How does an antibody grip a surface where opposite charges sit side by side, with greasy side chains scattered among them? This site on ParE, the toxin of an archaeal parDE type II toxin-antitoxin system, mixes lysines, glutamates and hydrophobic residues across helices and strands, so a charge that suits one neighbour may repel the next. All structures and binding effects here are model predictions, and experiments could show something different.

The target sequence: MTYKAFFTPTFEKQLKQAKKKDKTLSDRLKKSIKKVCENHEAGKPLKHDLKGTRRIHLNPFVLVYSIEGETVAFHYYEHHDKAY

The starting antibody Fv: VH: DVQLQESGPSLVKPSQTLSLTCSVTGDTTWYAYRSWIRKFPGNRLEYMGYVWYLGSTYYNPSLKSRISITRDTSKNQYYLDLNSVTTEDTATYYCANNNDGYWGQGTLVTVSA VL: DIVLTQSPATLSVTPGNSVSLSCRASQSVGNYLHWYQQKSHESPRLLIKFASTLQSGIPSRFSGSGSGTDFTLSINSVETEDFGMYFCQQSYTKPDTFGGGTKLEIK

Modelled complex:
């Protein structure tokens, strides 16, 4: 079942920046977002987060999201050296 | 600023298909959900469904066999088709962006013989 | 479907006084509860998103609180422009659903 995406203010800023500066990253982000909304368990749970936060790899980045009802809340992406 | 505008017929006969267009300006975001919501006489609101810029759709199960929501990204428009209407479908129809809460002005559609 | 029950149905208030409007969900919606205002012949306007986040451009006299099943919209020092309909919407579980509304009218 496809869940609806919600983007935090942080992630919205990151998306707008990527769209302006890095079309390849922007396109990869779109693809990953669609993939997660189609299969919200595609990412792995963070080891130390019991709130259902998950991550999916987007080398060299990690995209962090959570499942809230029937919504995927996308929080941010960051270089994998800084991920949880 | 984001602006949404509904257009289409104000009168539709029973058993016909109600077709509406939403034209969106001022919003270039690809992650928006384009929704249709209707308000019945007596102020009851019903969420009809959405189409996502990336193509996925959702239809309220109460309408699933009759509803289709499509989009034309090159025109920044999206569309509602509601088949086999009855007088119970008389309502004000709104298009809306789920992400930021902007709604169009609404268009009253009356279903009458 | 999640049922949202708004109370009171009508609230009469003298401008300058403060009011609170209630929205109760039939099951938890977390903080996925949003408040709209709709004046006569106008489109709905988003006031509060995610229970308590004030939408950009909305006067600070509006505030929201609550989580789970019980939610409140507060208007501090009501102004004449605030009269109209107020409704809540949940976006936690599909389909999104709306409350029946509270009419805020001049006393």
């Amino acid at each position: 079942m496809t869940y609806k995406a919600f983007f935090t203010p942080t992630f919205e800023k990151q998306l707008k920046q990527a769209k302006k500066k890095d079309k390849t990253l922007s396109d990869r982000l779109k693809k990953s977002i669609k993939k997660v909304c189609e299969n919200h368990e595609a990412g792995k749970p963070l080891k130390h987060d019991l709130k259902g936060t998950r991550r999916i790899h987007l080398n060299p980045f990690v995209l962090v999201y959570s499942i809230e009802g029937e919504t995927v809340a996308f929080h941010y992406y960051e270089h994998h050296d800084k991920a949880y | 600023d984001v602006q949404l505008q509904e257009s289409g017929p104000s009168l539709v006969k029973p058993s016909q298909t109600l077709s509406l267009t939403c034209s969106v300006t001022g919003d270039t975001t690809w992650y928006a959900y384009r929704s249709w919501i209707r308000k019945f006489p007596g102020n009851r609101l019903e969420y009809m469904g959405y189409v996502w810029y990336l193509g996925s759709t959702y239809y309220n199960p109460s309408l699933k066999s009759r509803i289709s929501i499509t989009r034309d990204t090159s025109k920044n428009q999206y569309y509602l088709d509601l088949n086999s209407v009855t007088t119970e479908d008389t309502a004000t129809y709104y298009c809306a962006n789920n992400n930021d809460g902007y709604w169009g002005q609404g268009t009253l559609v009356t279903v009458s013989a | 479907d999640i049922v949202l029950t708004q109370s009171p149905a009508t609230l009469s208030v003298t401008p300058g006084n403060s009011v609170s409007l209630s929205c109760r969900a039939s099951q938890s919606v977390g903080n996925y509860l949003h408040w709209y205002q709709q004046k006569s012949h106008e489109s709905p306007r988003l006031l509060i998103k995610f229970a308590s986040t004030l939408q950009s451009g909305i006067p600070s006299r509006f505030s929201g609180s609550g989580s789970g099943t019980d939610f409140t919209l507060s208007i501090n020092s009501v102004e004449t422009e605030d009269f109209g309909m107020y409704f809540c919407q949940q976006s936690y579980t599909k389909p999104d659903t709306f409350g029946g509304g509270t009419k805020l009218e001049i006393k």

Residues are numbered sequentially along each chain, not by an antibody scheme. Each mutant is made from, and compared with, the best design so far, called the incumbent. The first incumbent is the starting Fv, which cannot be placed reliably on the target.

Q: Heavy-chain L54D: good idea or bad idea for binding?

A: Good idea; predicted affinity rises sharply, and this mutant becomes the incumbent. The antibody now has a defined pose, with the CDR-H2 aspartate resting against target K34. A carboxylate plausibly suits this lysine-rich helix better than leucine does, although the like charge of target E38 is also close.

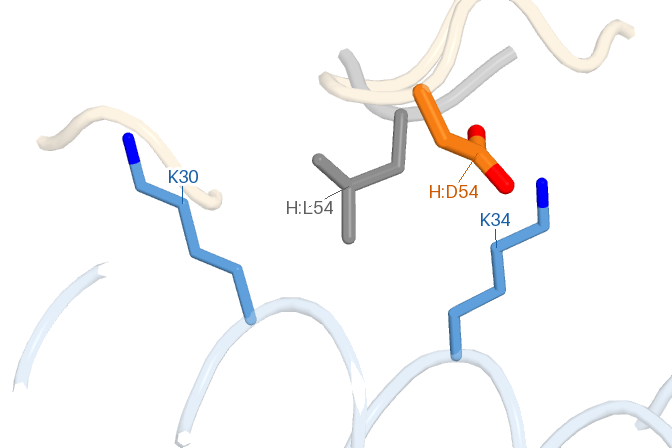
Heavy-chain L54D, with the old side chain in gray, the new one in orange, and target K30 and K34 in blue. Here and below, any dashes link polar atoms that lie close in one sampled model; some don't hold up in repeat predictions, and the text doesn't count them.

Q: Do heavy-chain W30G and light-chain Y32E together do anything to binding at all?

A: Yes, they are predicted to weaken it greatly, and the incumbent stays. The CDR-H1 tryptophan covers target L15, K30 and I33, while the CDR-L1 tyrosine lies against target E68 and T71 and hydrogen-bonds to E68. The mutant has no dependable pose. Glycine strips away hydrophobic surface and glutamate would face another acid, so either could be responsible.

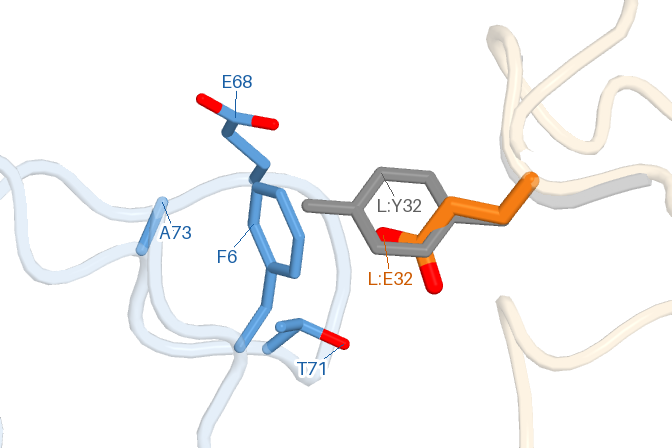
Light-chain Y32E, laid onto the incumbent's pose, with target F6, E68, T71 and A73.

Q: Do heavy-chain N99Q and light-chain D96Y undermine what the incumbent already does well?

A: No, they build on it: predicted binding improves, and both are carried forward. In CDR-H3, a glancing contact with target A5 becomes equally faint ones with K4 and F6. In CDR-L3, a salt bridge to target K4 gives way to tyrosine packing, which may suit the lysine's long hydrocarbon stem. Elsewhere, light-chain T93 gains a hydrogen bond to target E70, and heavy-chain W30 loses touch with target I33. Neither mutation can be credited alone.

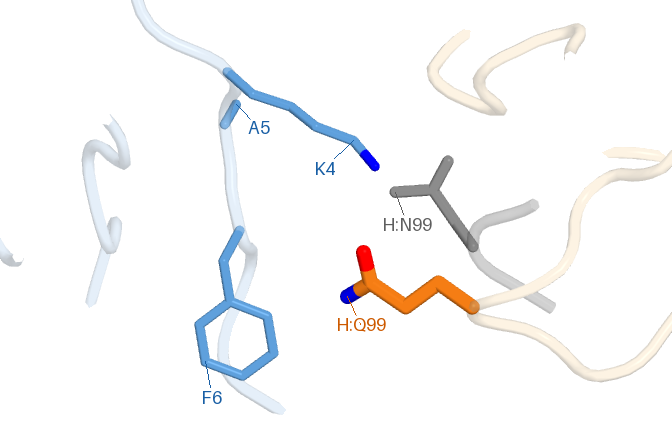
Heavy-chain N99Q with target K4, A5 and F6.

Q: In short, what is the expected effect of light-chain N31S on binding?

A: Essentially none, so the incumbent stays. Asparagine and serine both merely graze target E68 from CDR-L1, which suggests there is little here to gain or lose by exchanging them.

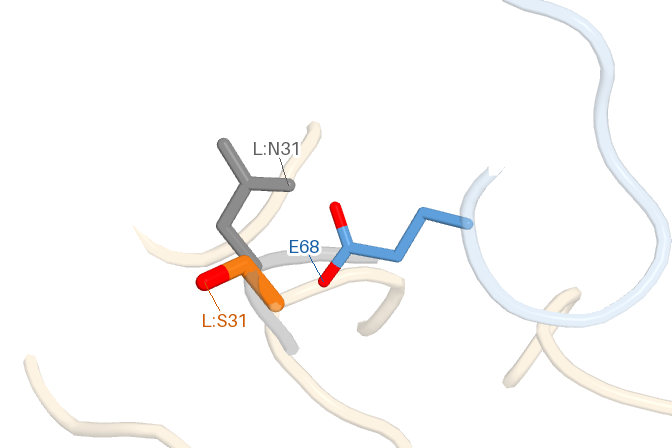
Light-chain N31S with target E68.

Q: What happens to binding in the mutant with heavy-chain Y31L and Y50M?

A: It likely goes down a long way, and neither mutation is kept. Heavy-chain Y31 nestles against target F7, E12 and L15 and hydrogen-bonds to E12, while heavy-chain Y50, in CDR-H2, leans on target K4. With both replaced, no reliable pose emerges. Leucine and methionine are greasy but lack the ring and hydroxyl, so hydrophobicity alone seems insufficient at one or both positions.

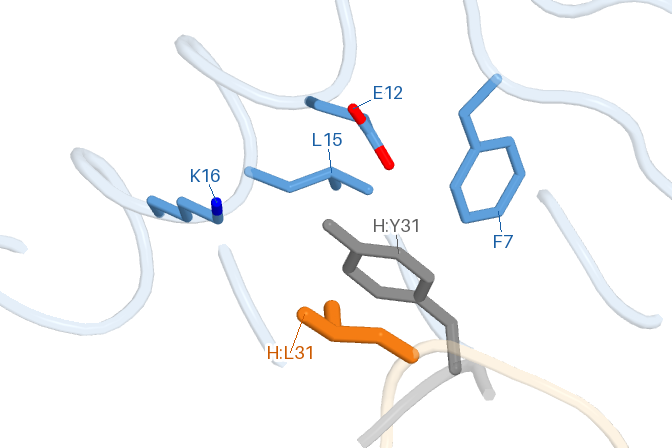
Heavy-chain Y31L, laid onto the incumbent's pose, with target F7, E12, L15 and K16.

Q: For binding to the target, is heavy-chain Y33R with heavy-chain D54E an upgrade or a downgrade?

A: A large predicted downgrade; the incumbent stays. The CDR-H1 tyrosine presses on target K4 and hydrogen-bonds to the backbone of target A5, and the aspartate sits against target K34. The mutant's placement is uncertain. Arginine may be repelled by target K4, and the longer glutamate may approach target E38, but these effects cannot be separated.

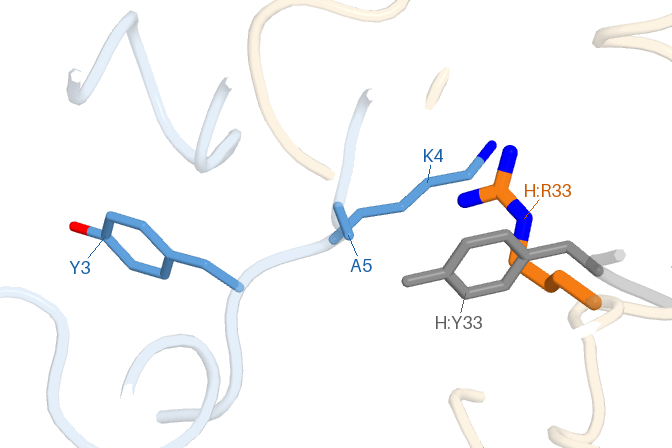
Heavy-chain Y33R, laid onto the incumbent's pose, with target Y3, K4 and A5.

Q: How about heavy-chain D54S: good idea or bad idea?

A: Bad idea; predicted binding drops steeply, so aspartate remains. The pose that sets it against target K34, near E38, is no longer dependable with serine. Since leucine also fares poorly, the benefit probably comes from the carboxylate rather than from simply being small and polar.

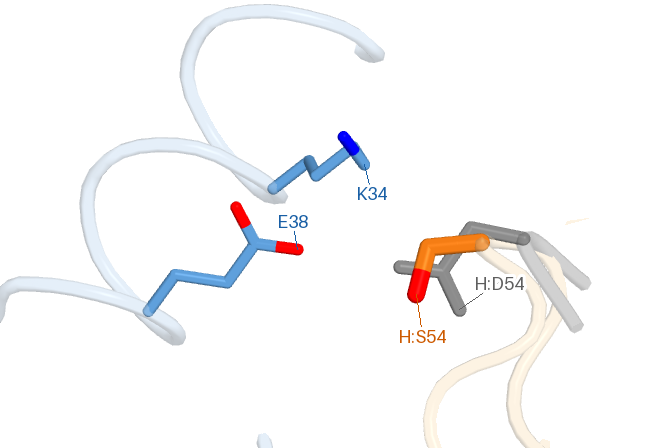
Heavy-chain D54S with target K34 and E38.

Q: Does light-chain G30S do anything to binding at all?

A: Not really; it is predicted to be neutral and is not kept. Neither residue holds a lasting contact with the target from this CDR-L1 position. Heavy-chain W30 regains target I33, and heavy-chain Y53 adds a hydrogen bond to the backbone of target K34, yet the extra contacts bring no clear gain.

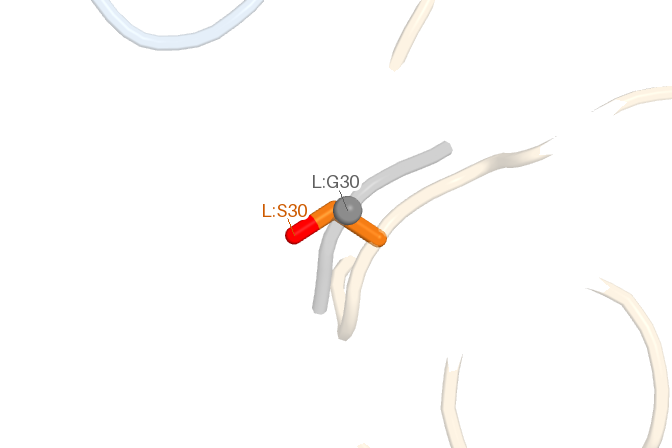
Light-chain G30S, with no target residue near enough to draw.

Q: Do heavy-chain Y53W and light-chain Y92A undermine the incumbent's hold on the target?

A: Yes, modelled binding weakens, and the incumbent stays. In CDR-H2, tryptophan lies against target K30 and K34 but lacks the tyrosine's hydrogen bond to the K30 backbone. In CDR-L3, tyrosine covers target E68 and G69 and pairs backbone to backbone with E70, whereas alanine only brushes E70. Light-chain T93 and K94 also lose hydrogen bonds to target E70 and T2, respectively, though heavy-chain W30 regains target I33. A loosened CDR-L3 is a plausible cause, but either mutation may contribute.

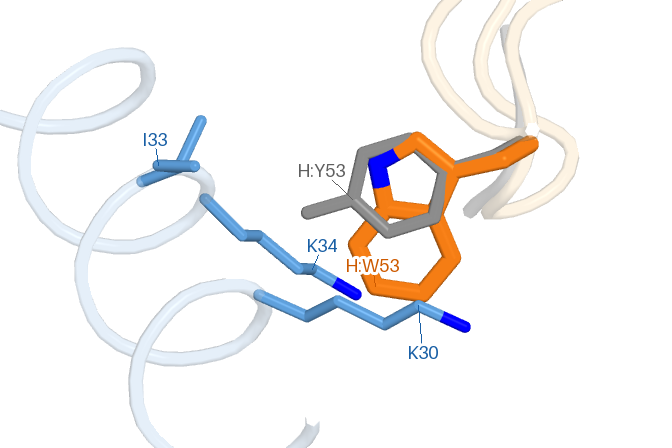
Heavy-chain Y53W with target K30, I33 and K34.

Q: Briefly, what is the expected effect of heavy-chain T29D and D100K?

A: They are expected to enhance binding, and both join the incumbent. In CDR-H3, an aspartate with no stable contact becomes a lysine that forms a salt bridge with target E12. In CDR-H1, a threonine skimming target K16 becomes an aspartate near the like charge of E12. Heavy-chain W30 also recovers target I33. The salt bridge looks the likelier benefit, but neither mutation is tested alone.

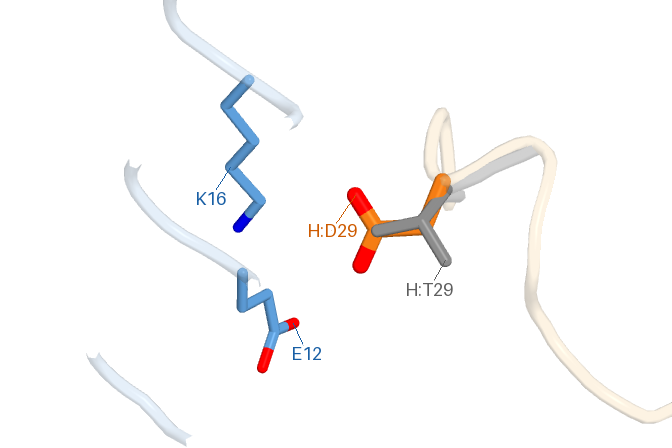
Heavy-chain T29D with target E12 and K16.

Q: What happens to binding in the heavy-chain N98L mutant?

A: It likely goes down, so asparagine stays. Neither side chain steadily engages the target from CDR-H3. Heavy-chain Y33 gains packing against target A5, while heavy-chain K100 comes near the like charge of target K16. The loop may shift unfavorably, but direct contacts do not explain the loss.

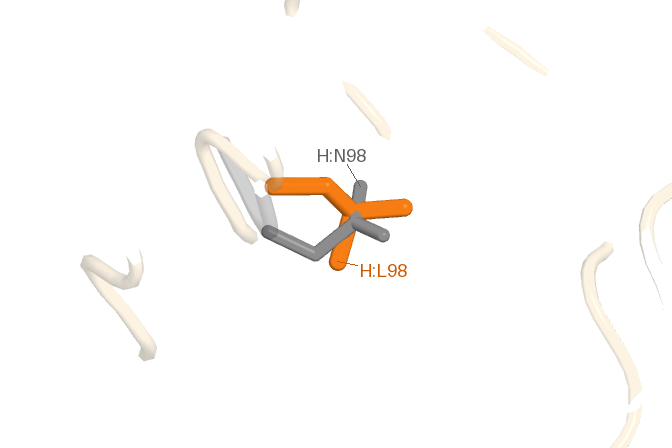
Heavy-chain N98L, with no target residue near enough to draw.

Q: Is heavy-chain Y33D with light-chain Y92L an upgrade or a downgrade?

A: A severe downgrade in predicted binding, and the incumbent stays. The heavy-chain tyrosine holds target K4 and the A5 backbone, and the light-chain tyrosine lines target E68 through E70. Without them, the antibody cannot be placed with confidence. An acid might seem a natural partner for target K4, but any attraction apparently fails to make up for losing both rings.

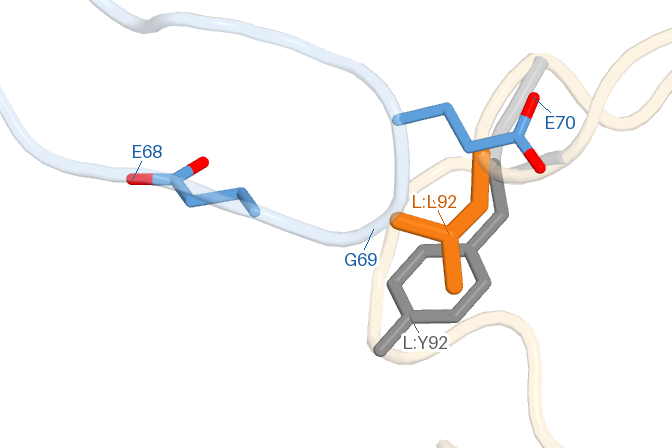
Light-chain Y92L, laid onto the incumbent's pose, with target E68, G69 and E70.

Q: Heavy-chain Y33K plus light-chain S91R: good idea or bad idea?

A: Bad idea; computed binding falls sharply, and neither is kept. No trustworthy pose remains. Lysine would replace the tyrosine's packing and backbone hydrogen bond with a like charge beside target K4. The CDR-L3 serine only just reaches target T71, and a bulky arginine could crowd that spot.

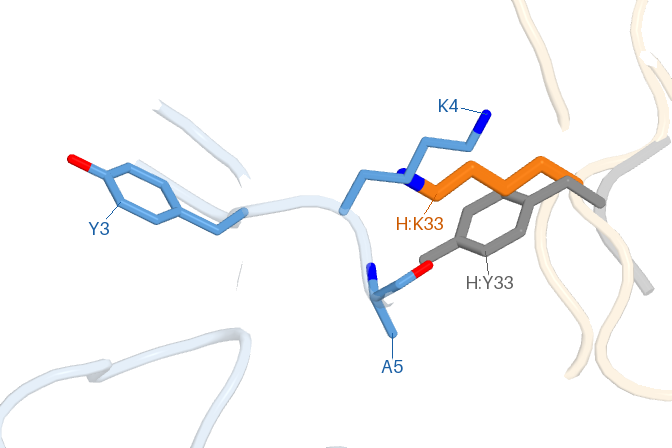
Heavy-chain Y33K, laid onto the incumbent's pose, with target Y3, K4 and A5.

Q: Does heavy-chain Y50Q make any difference to binding?

A: Yes, it is predicted to weaken it greatly, so tyrosine stays. The ring rests against target K4, whereas glutamine makes no lasting contact. Heavy-chain D29 is no longer close to target E12, but that apparent relief does not compensate. This lone mutation suggests that the ring's packing matters, consistent with the earlier mutant carrying methionine here.

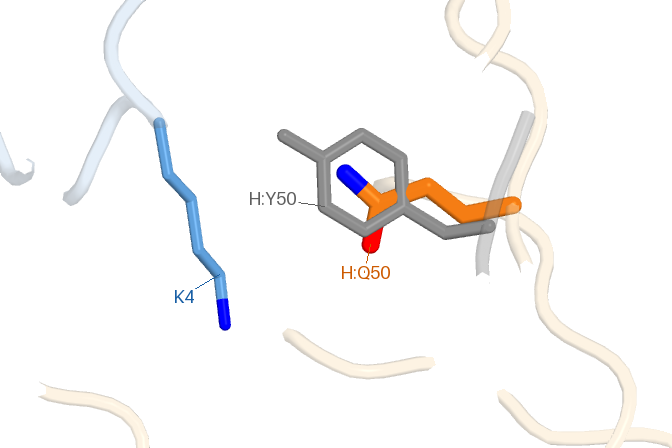
Heavy-chain Y50Q with target K4.

Q: Do heavy-chain Y53F and light-chain K94Q undermine what the incumbent does well?

A: No, the mutant keeps pace in predicted binding, though it does not replace the incumbent. Phenylalanine still lies against target K30 but loses the hydrogen bond to its backbone. In CDR-L3, glutamine loses the bond to the target T2 backbone, while its own backbone still bonds to target E70. Both lost bonds appear dispensable.

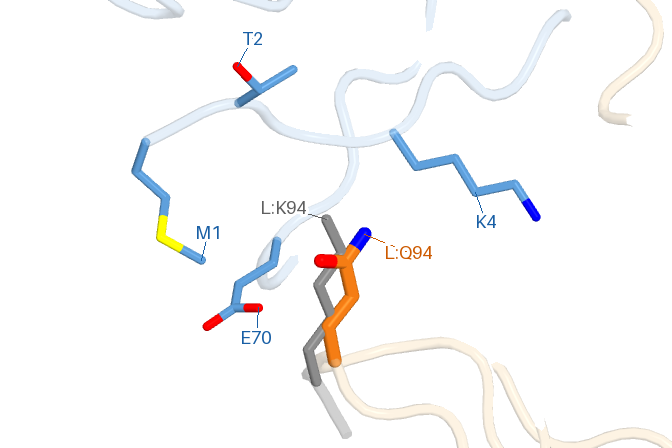
Light-chain K94Q with target M1, T2, K4 and E70.

Q: What is expected of light-chain G30S on the present incumbent?

A: Again, no real effect on binding is expected, and glycine stays. Serine now grazes target E68, where glycine has no regular contact, and light-chain Y32 loses its hydrogen bond to that glutamate. Neither change seems to count for much.

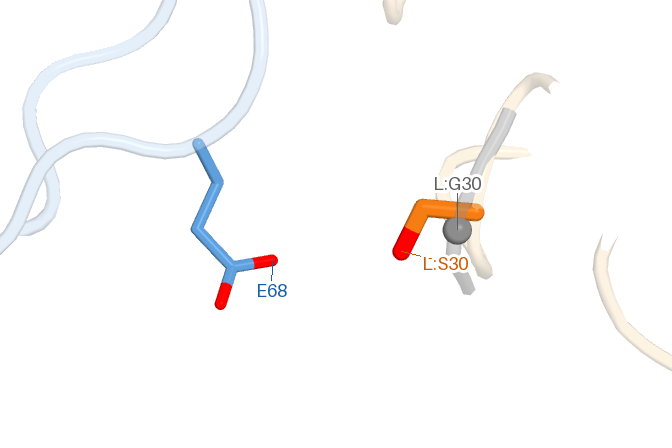
Light-chain G30S with target E68.

Q: What happens to binding with heavy-chain Y33I?

A: It likely falls a great deal, and the incumbent stays. The pose becomes uncertain even though no charge is introduced and nothing else is mutated. Branched isoleucine probably cannot copy the flat ring's fit against target K4, and it has no hydroxyl to offer the target A5 backbone. The same loss could underlie the results with arginine, aspartate and lysine here.

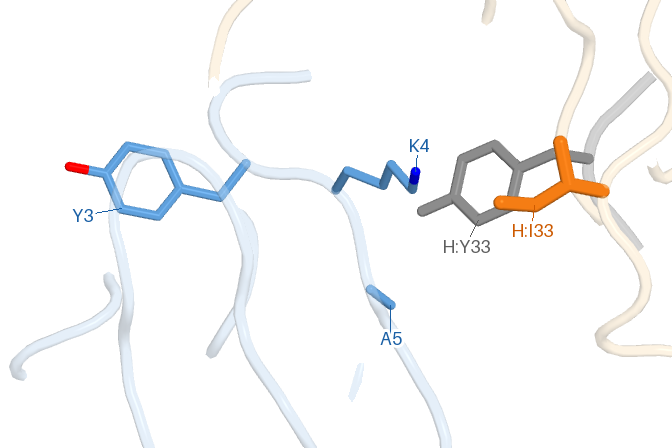
Heavy-chain Y33I with target Y3, K4 and A5.

Q: Is the mutant with heavy-chain W30A and Y31V an upgrade or a downgrade?

A: A large predicted downgrade, and it is set aside. Together, these CDR-H1 rings cover target F7, E12, L15, K30 and I33, with a hydrogen bond to E12. Alanine and valine yield no convincing pose, presumably because they are too small to span that patch. The share of each is unknown.

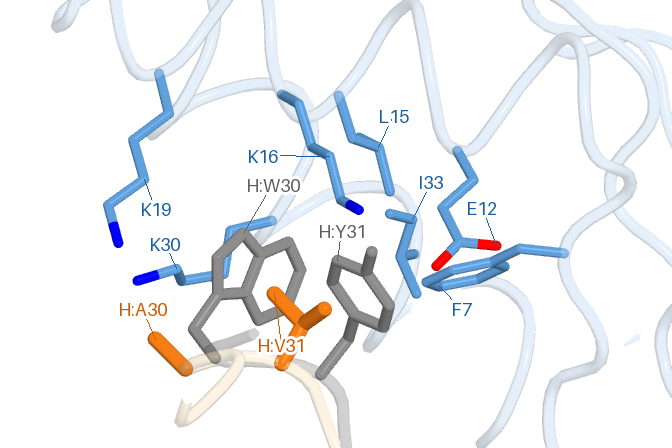
Heavy-chain W30A and Y31V, laid onto the incumbent's pose, with target F7, E12, L15, K16, K19, K30 and I33.

The best design overall carries heavy-chain T29D, L54D, N99Q and D100K with light-chain D96Y. It is predicted to bind far better than the start, through a confidently modelled interface.

Its sequence: VH: DVQLQESGPSLVKPSQTLSLTCSVTGDTDWYAYRSWIRKFPGNRLEYMGYVWYDGSTYYNPSLKSRISITRDTSKNQYYLDLNSVTTEDTATYYCANNQKGYWGQGTLVTVSA VL: DIVLTQSPATLSVTPGNSVSLSCRASQSVGNYLHWYQQKSHESPRLLIKFASTLQSGIPSRFSGSGSGTDFTLSINSVETEDFGMYFCQQSYTKPYTFGGGTKLEIK

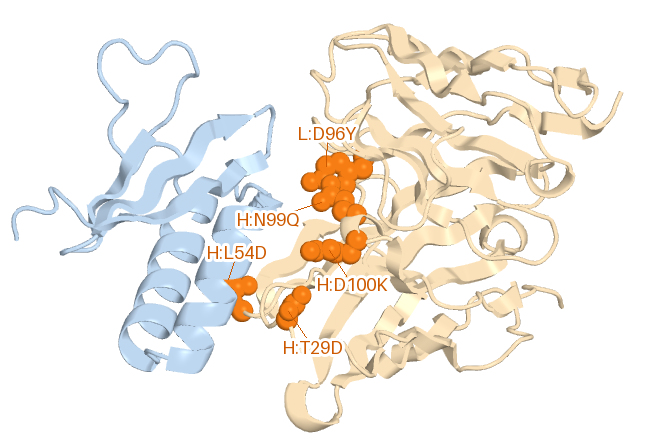
The whole final complex, with the target in pale blue, the antibody in pale orange, and side chains that differ from the start as orange spheres.

What does this target want from a binder? The predictions favor an aromatic surface with a few well-placed charges. Tyrosines at heavy-chain 33 and 50 and light-chain 96 surround target K4, with the clearest evidence for the heavy-chain pair. Heavy-chain W30 and Y31 cover the patch around target L15, and light-chain Y32 and Y92 line target E68 to T71, though each is tested only alongside another mutation. Heavy-chain W52, against target A5, I33 and C37, and light-chain F50, against target F6, add rings whose importance is untested.

For charge, the predictions favor aspartate at heavy-chain 54 beside target K34 and, less certainly, lysine at heavy-chain 100 opposite target E12. They tolerate serine at light-chain 30 or 31, and phenylalanine at heavy-chain 53 together with glutamine at light-chain 94. They disfavor leucine or serine at heavy-chain 54, leucine at heavy-chain 98 and, most consistently, trading the central rings for small, aliphatic, polar or charged side chains.